Antibody recognition of a BON domain-containing protein from Hyphomicrobiales

Target sequence: MAWWIPGSRDVINGIAVTPPEQDAPILVEEAVRLALEKDPLVDAAQVRVGVRRRVVRLTGWTKTEAIRAAAEADAWFVFSVDDVINEIEVGS

Starting Fv, with VH and VL each numbered sequentially: VH: QVQLVESGGGVAQPGRSLRLSCAASGFDLDYYIMHWVRQAPGKGLEWVAGIFSPKNVIYYTDSVKGRFTISRDNSRSTLYLDINSLRAEDTAVYYCARRPSGTPGDRSYLWGLGTLVTVSS VL: DIQVTQSPSSLSAFVGDRVTITCRASQGSSYRLNWYQQKPGRAPKLLISSGSILQRGVPSRFTASGSGTHFTLTISSLQPEDFATYYCQQRFGFIPLAFGGGTKVDIK

Folding the sequences together gives this model.
């Protein structure tokens, strides 16, 4: 999950070569869902995950901004995620 | 209001150091991805450094590694860029920016107004 | 390492013209391209993220396409408020990488 650490030379120097339109199948959605389920801060049942062309859209509700941020961070750290659009609403 | 305000720019000689500050208001720095971007006078944009606070990850462009340090102090709501061993090519307007992560319908990058660093003898 | 070449460096056009700006970037399956607009004395504005995602409040006359190493930004009918400098930027996930050199779009 956190195998990919931004600022790593290996990540930045992973150099070429396949086109950016290469679609990940349902696997990106499943990986994000699993990441949320493993995060003790996040009630994964309250967060909806949508994926198109490796762009993750998060919707739903969390009690706090901290939990909303945790959910977004979990999505970003899935290896094949190219962008995250966080539309989760925060608390009452 | 949500805003970013940079300060700490000025004139410096080569080899000296400056600290740039980016005061954030209306949001918590610990929840966002923050960047420093610079623009030399009459030139294009160059990304410099970033911090992904929720995961405590820091990253730099190659030309500033070892000389620049990005940091934050959440108790002061401030992002910093420490610029050491200044060179003439570091002359630029420096912007801080927050990557979008707003409420539904608000996904704009937030940018400061910039602060000018001039390196001259 | 990562190099991004943007063309043309400047162009002049009439209101209503179709304008195309080209960006060539390093090939990579995890690399994405963002497009920014910058007016003089102002901070940049993100127009399009991840090669095709139009940001909120950005007119639909802006479109982007491309893959591999070749990417374009198109303004289908140039408006007076579109005269600005445009930048592409390659990125890797949330890590921004090189910007293109910019394209200044002027009134003809």
């Amino acid at each position: 999950m956190a195998w990919w650490i931004p600022g790593s030379r290996d990540v930045i120097n992973g150099i070429a070569v396949t086109p950016p339109e290469q679609d990940a199948p349902i696997l990106v959605e499943e990986a994000v869902r699993l990441a949320l389920e493993k995060d003790p801060l996040v009630d994964a049942a309250q967060v909806r995950v949508g994926v198109r062309r490796r762009v993750v859209r998060l919707t739903g509700w969390t009690k706090t901004e901290a939990i909303r941020a945790a959910a977004e961070a979990d999505a970003w750290f899935v290896f094949s995620v190219d962008d995250v659009i966080n539309e989760i609403e925060v608390g009452s | 209001q949500v805003q970013l305000v940079e300060s700490g720019g000025g004139v410096a000689q080569p080899g000296r150091s400056l600290r740039l500050s980016c005061a954030a208001s209306g949001f918590d720095l610990d929840y966002y991805i923050m960047h420093w971007v610079r623009q030399a006078p009459g030139k294009g944009l160059e990304w410099v450094a970033g911090i992904f606070s929720p995961k405590n990850v820091i990253y730099y462009t190659d030309s500033v590694k070892g000389r620049f340090t990005i940091s934050r102090d959440n108790s002061r709501s401030t992002l910093y860029l420490d610029i050491n061993s200044l060179r003439a090519e570091d002359t630029a307007v420096y912007y801080c920016a927050r990557r979008p992560s707003g409420t539904p319908g608000d996904r704009s990058y937030l940018w400061g107004l910039g602060t000018l660093v001039t390196v001259s003898s | 390492d990562i190099q991004v070449t943007q063309s043309p460096s400047s162009l002049s056009a009439f209101v209503g013209d179709r304008v195309t700006i080209t960006c060539r970037a390093s090939q990579g399956s995890s690399y994405r391209l963002n497009w920014y607009q910058q007016k003089p004395g102002r901070a940049p504005k993100l127009l399009i993220s991840s090669g095709s995602i139009l940001q909120r409040g950005v007119p639909s006359r802006f479109t982007a396409s491309g893959s591999g190493t070749h990417f374009t930004l198109t303004i289908s009918s140039l408006q007076p408020e579109d005269f600005a400098t445009y930048y592409c930027q390659q990125r890797f996930g949330f890590i921004p990488l090189a910007f293109g050199g910019g394209t200044k779009v002027d009134i003809k």

The structures and binding outcomes described here were all predicted, and none was measured by experiment.

(1) The first candidate combined VH T103Y, VL R32K and VL G93R, and gave a large predicted gain over the start. VH Y103 hydrogen-bonded to target E65 and lay against R68 and V90, where threonine had only grazed R68. VL R93 reached beyond glycine's marginal contacts to meet target W4 and W76 and hydrogen-bond to the backbone of W76 and V81. VL K32 preserved the salt bridge to target D82. The three shared the credit, and this became the working design.

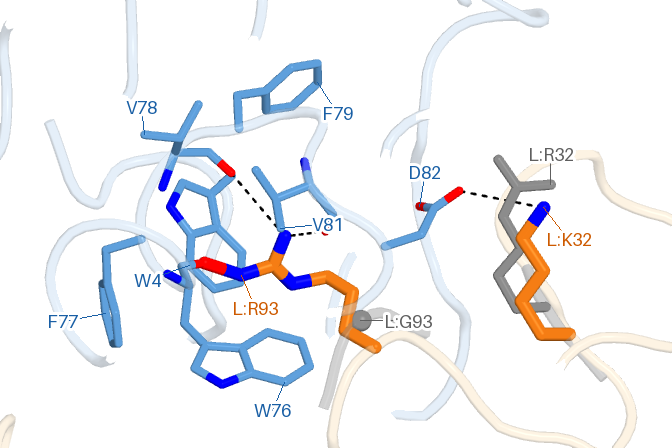
VL G93R and R32K near target W4, W76, V81 and D82, with old side chains gray, new ones orange and target residues blue. In every panel, a dashed line is a polar contact in that particular model; a bond that most other predictions lack is treated as absent in the text.

(2) VH F52L, VH R99Q and VL S29H were strongly disfavored by the calculation relative to the working design. VH F52 had covered target A73, W76 and F77; leucine kept only F77. VH Q99 gave up arginine's salt bridge to target D83 and its hydrogen bond to the V84 backbone. VL position 29 stayed peripheral.

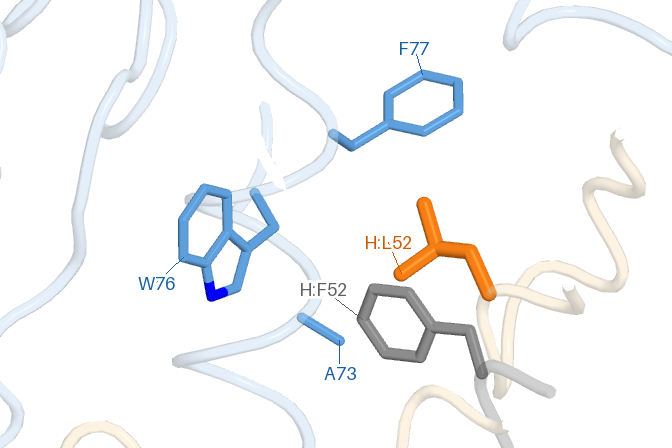
VH F52L beside target A73, W76 and F77.

(3) With VH K55D, Y59W and Y103F, computed binding went down sharply. No reliable pose emerged to explain why. Phenylalanine lacked the hydroxyl that had presumably bonded to target E65, and aspartate may have been repelled by target D74.

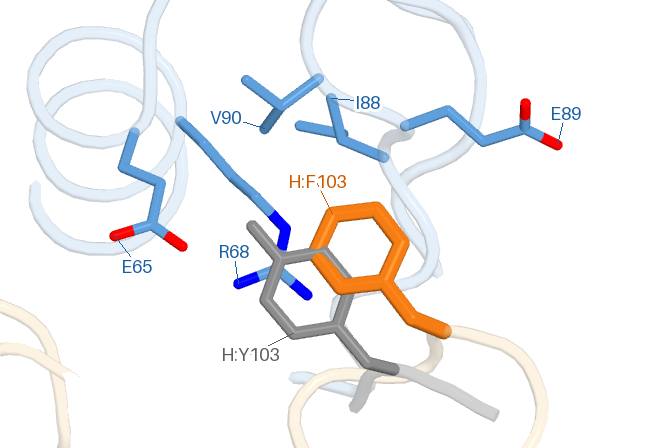
VH Y103F with target E65, R68 and V90.

(4) VH F52D alone was predicted to weaken binding greatly. Aspartate retained contact with target A73 but lost W76 and F77, and the pose shifted. A short, charged side chain was probably a poor partner for this nonpolar helix face.

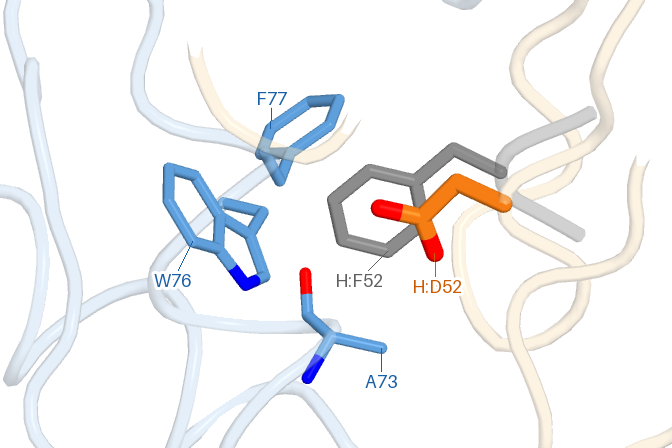
VH F52D near target A73, W76 and F77, with the old binder superposed on the new pose.

(5) Combining VH F52I, VH K55R and VL S30G brought a predicted loss. VH R55 formed a salt bridge to target D74, but both new VH residues lost their packing against A73, and VH I52 also lost target W76. VL position 30 remained marginal. The added ion pair apparently could not repay the lost packing.

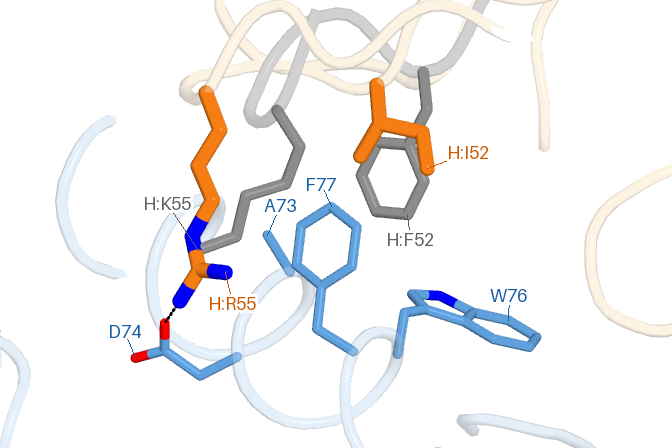
VH K55R and F52I with target A73, D74, W76 and F77.

(6) VH F52I and K55R, now joined by VH Y103K, were predicted to destabilize the complex severely. VH R55 again paired with target D74, while VH I52 made no lasting contact. VH K103 formed a salt bridge to target E65, but lost V90 and brought positive charge close to R68, a plausible further cost.

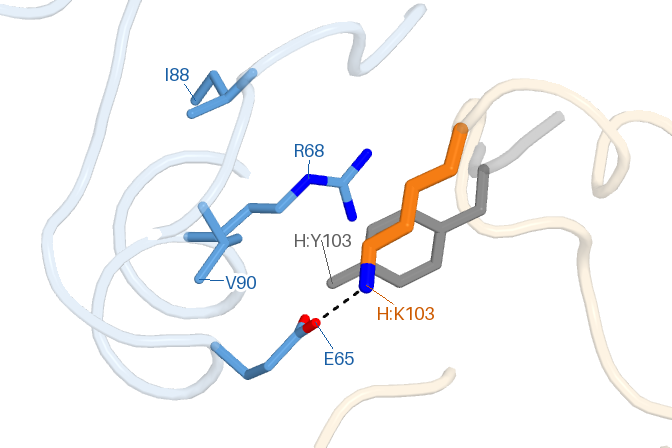
VH Y103K among target E65, R68, I88 and V90.

(7) The calculation disfavored the candidate carrying VH Y31G, Y59W and Y103W. Glycine removed a ring that had rested on target E65, A66 and A69, and VH W59 found no steady partner. VH W103 lay along target E87, I88 and E89 instead of R68 and V90. In the shifted pose, VH R99 also lost its bonds to target D83 and V84.

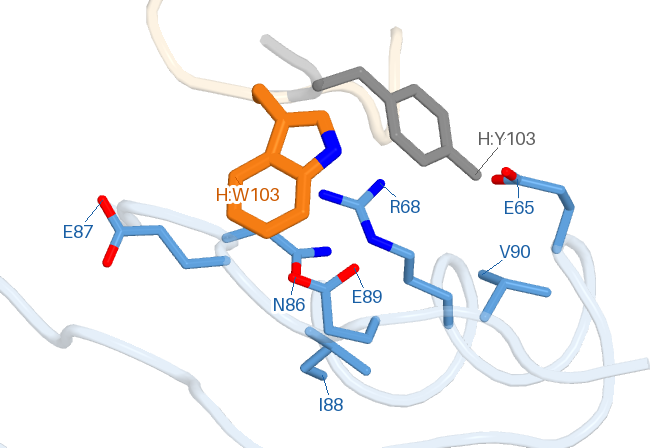
VH Y103W with target E65, R68 and N86 through V90.

(8) VH Y32R, VH R99V and VL R91Y lowered computed binding. None of the new residues held a steady contact. Both replaced arginines had paired with target D83 and bonded to the neighboring backbone, and a new bridge from VH R107 to that aspartate seemed insufficient compensation.

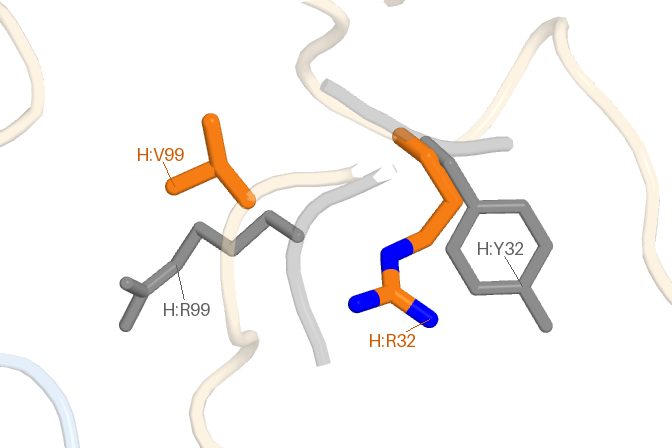
VH R99V and Y32R, with the old binder superposed on the new pose and no target residue near enough to draw.

(9) VH V57P, VH R107K and VL F94I produced a large predicted loss. Previously, VH V57 had brushed target F77, VH R107 had paired with target E87, and VL F94 had rested on target W76. The candidate could not be placed with confidence, so the cause remained unresolved.

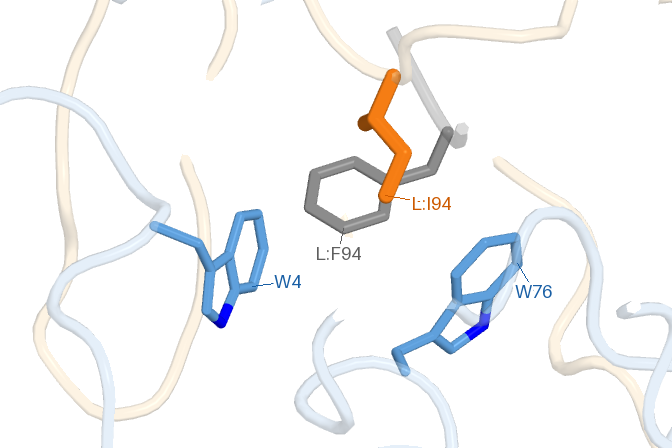
VL F94I near target W4 and W76, with the candidate superposed on the earlier pose.

(10) Computed binding fell steeply with VH Y103T, VL S30D and VL F92P. Threonine hydrogen-bonded to target R68 but gave up tyrosine's packing and its bond to target E65. Neither VL position had much contact before or after. The pose moved, however, and salt bridges to target D82, D83 and E87 broke, suggesting an indirect cost.

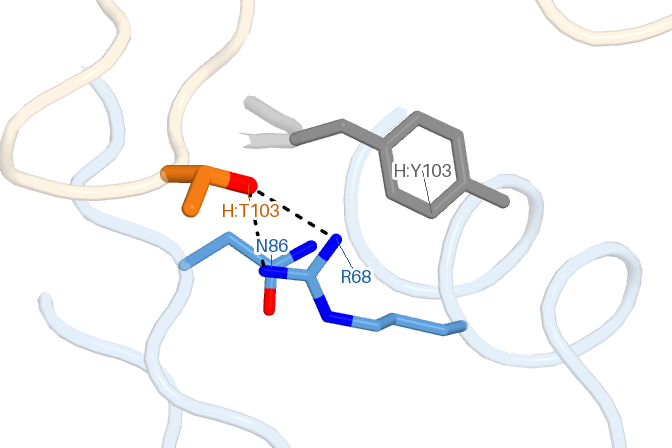
VH Y103T near target R68 and N86, with the old binder superposed on the new pose.

(11) VH V57I, VH P104R and VL S30D were predicted to strengthen binding. Where valine had only skimmed target F77, the larger isoleucine packed against both I12 and F77. VH R104 merely grazed target E89, and VL D30 had no steady contact. The added nonpolar contact was a plausible cause, though it was not isolated. All three replacements entered the working design.

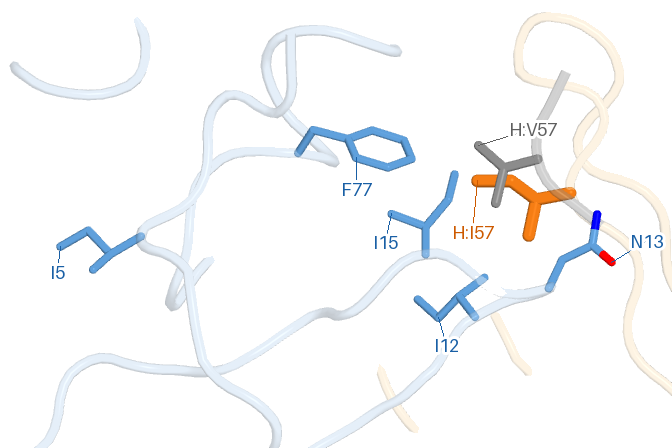
VH V57I with target I5, I12, N13, I15 and F77.

(12) The candidate with VH I57T, VH Y103N and VL R91H was heavily disfavored by the calculation. The smaller, polar VH residues surrendered packing against target I12 and F77 at one site, and R68 and V90 at the other. VL H91, shorter than arginine and probably neutral, lost the salt bridge to target D83 and the bond to the D82 backbone.

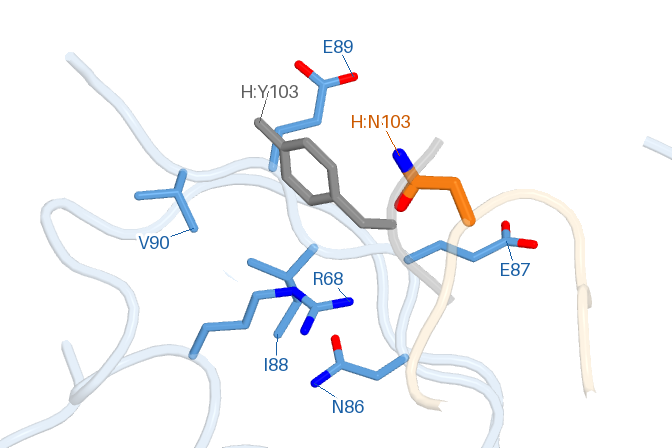
VH Y103N beside target R68 and N86 through V90.

(13) VL I53E left computed binding essentially unchanged. Isoleucine had made only glancing contact with target V55, and glutamate made none consistently, so little seemed to depend on this side chain. The replacement was not kept.

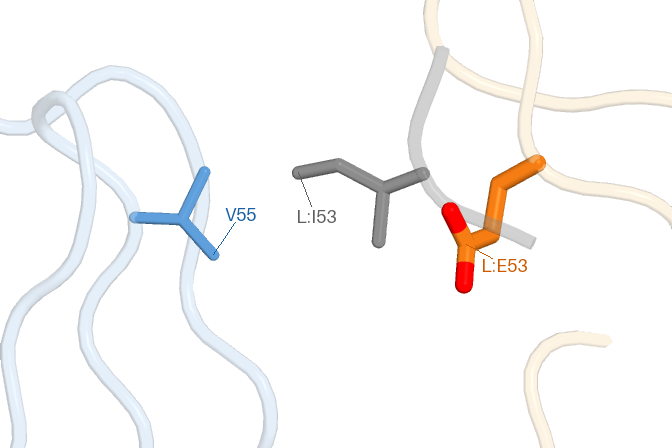
VL I53E near target V55.

(14) VH P54L was predicted to stabilize the complex. Proline had scarcely reached target A69, whereas leucine packed against A69 and A73, one helical turn apart. Those small alanines probably left room for a larger nonpolar partner. The pose also shifted, and VL R93 gained hydrogen bonds to the backbone of target V78 and F79. This candidate became the working design.

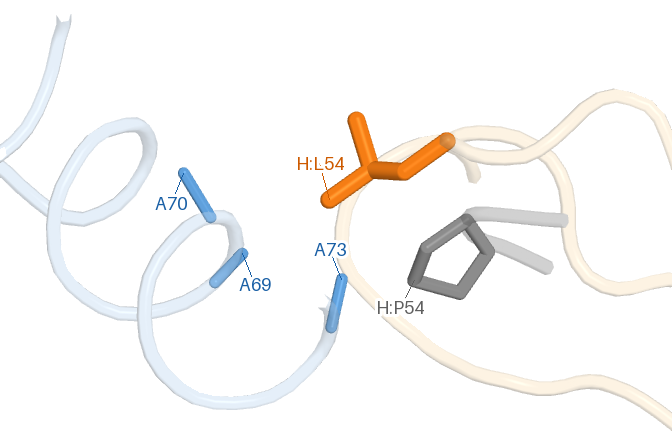
VH P54L beside target A69, A70 and A73.

(15) Three tyrosine replacements, VL I53Y, F94Y and L97Y, gave a predicted loss. VL Y94 kept target W76 but lost phenylalanine's contact with W4. VL Y53 and Y97 lost faint contacts with target V55 and I12, respectively. These modest changes did not single out a cause.

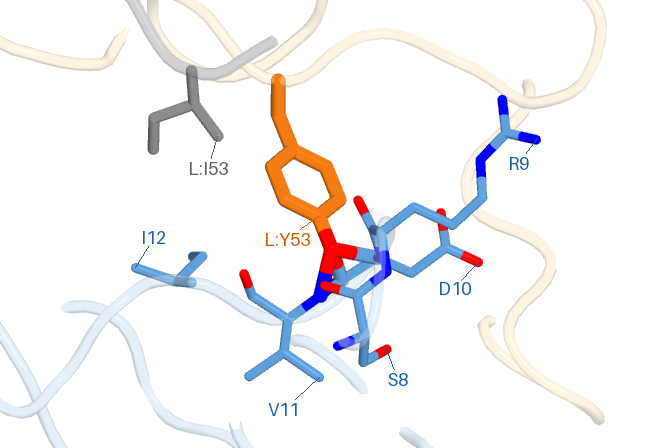
VL I53Y with target S8 through I12, the old binder superposed on the new pose.

(16) VH R99K alone was predicted to weaken binding. Lysine still touched target W76, but lacked arginine's salt bridges to E72 and D83 and its hydrogen bond to the V84 backbone. Since the charge was unchanged, arginine's reach and multiple hydrogen-bond donors probably made the difference.

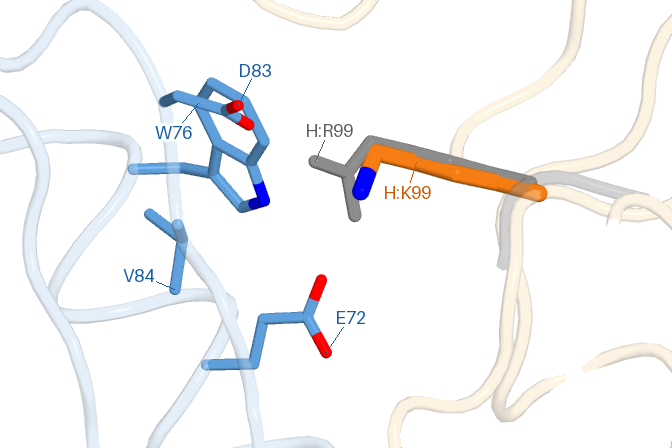
VH R99K among target E72, W76, D83 and V84.

Candidate 14 was the best overall, with a large predicted gain over the start. It carried VH P54L, V57I, T103Y and P104R, together with VL S30D, R32K and G93R.

Final sequence: VH: QVQLVESGGGVAQPGRSLRLSCAASGFDLDYYIMHWVRQAPGKGLEWVAGIFSLKNIIYYTDSVKGRFTISRDNSRSTLYLDINSLRAEDTAVYYCARRPSGYRGDRSYLWGLGTLVTVSS VL: DIQVTQSPSSLSAFVGDRVTITCRASQGSDYKLNWYQQKPGRAPKLLISSGSILQRGVPSRFTASGSGTHFTLTISSLQPEDFATYYCQQRFRFIPLAFGGGTKVDIK

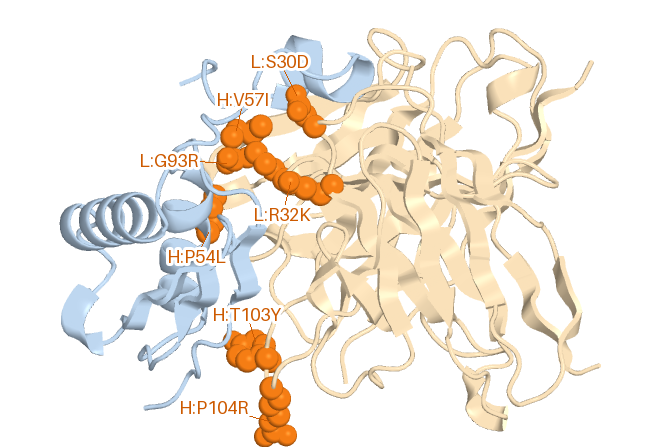
The final complex, with the target pale blue, the binder pale orange and the side chains that differ from the start as orange spheres.

Against the target helix bearing A69, A73, W76 and F77, the predictions favored nonpolar cover, with phenylalanine at VH 52 and leucine at VH 54. Against target E72 and D83 they favored arginine at VH 99, for which even lysine did not substitute. Single replacements supported these three preferences.

The other preferences rested on combined replacements and were less certain. They included arginine at VL 91 for target D82 and D83, arginine at VL 93 for the target backbone from W76 to V81, and tyrosine at VH 103 against target R68 and V90. VH Y31 and VL F94 supplied further aromatic packing. Isoleucine at VH 57 accompanied a predicted gain, although its packing was not among the final model's main contacts.

The predictions argued against smaller or charged residues at VH 52, against removing the arginines that met target D83, and against trading established packing for a new salt bridge.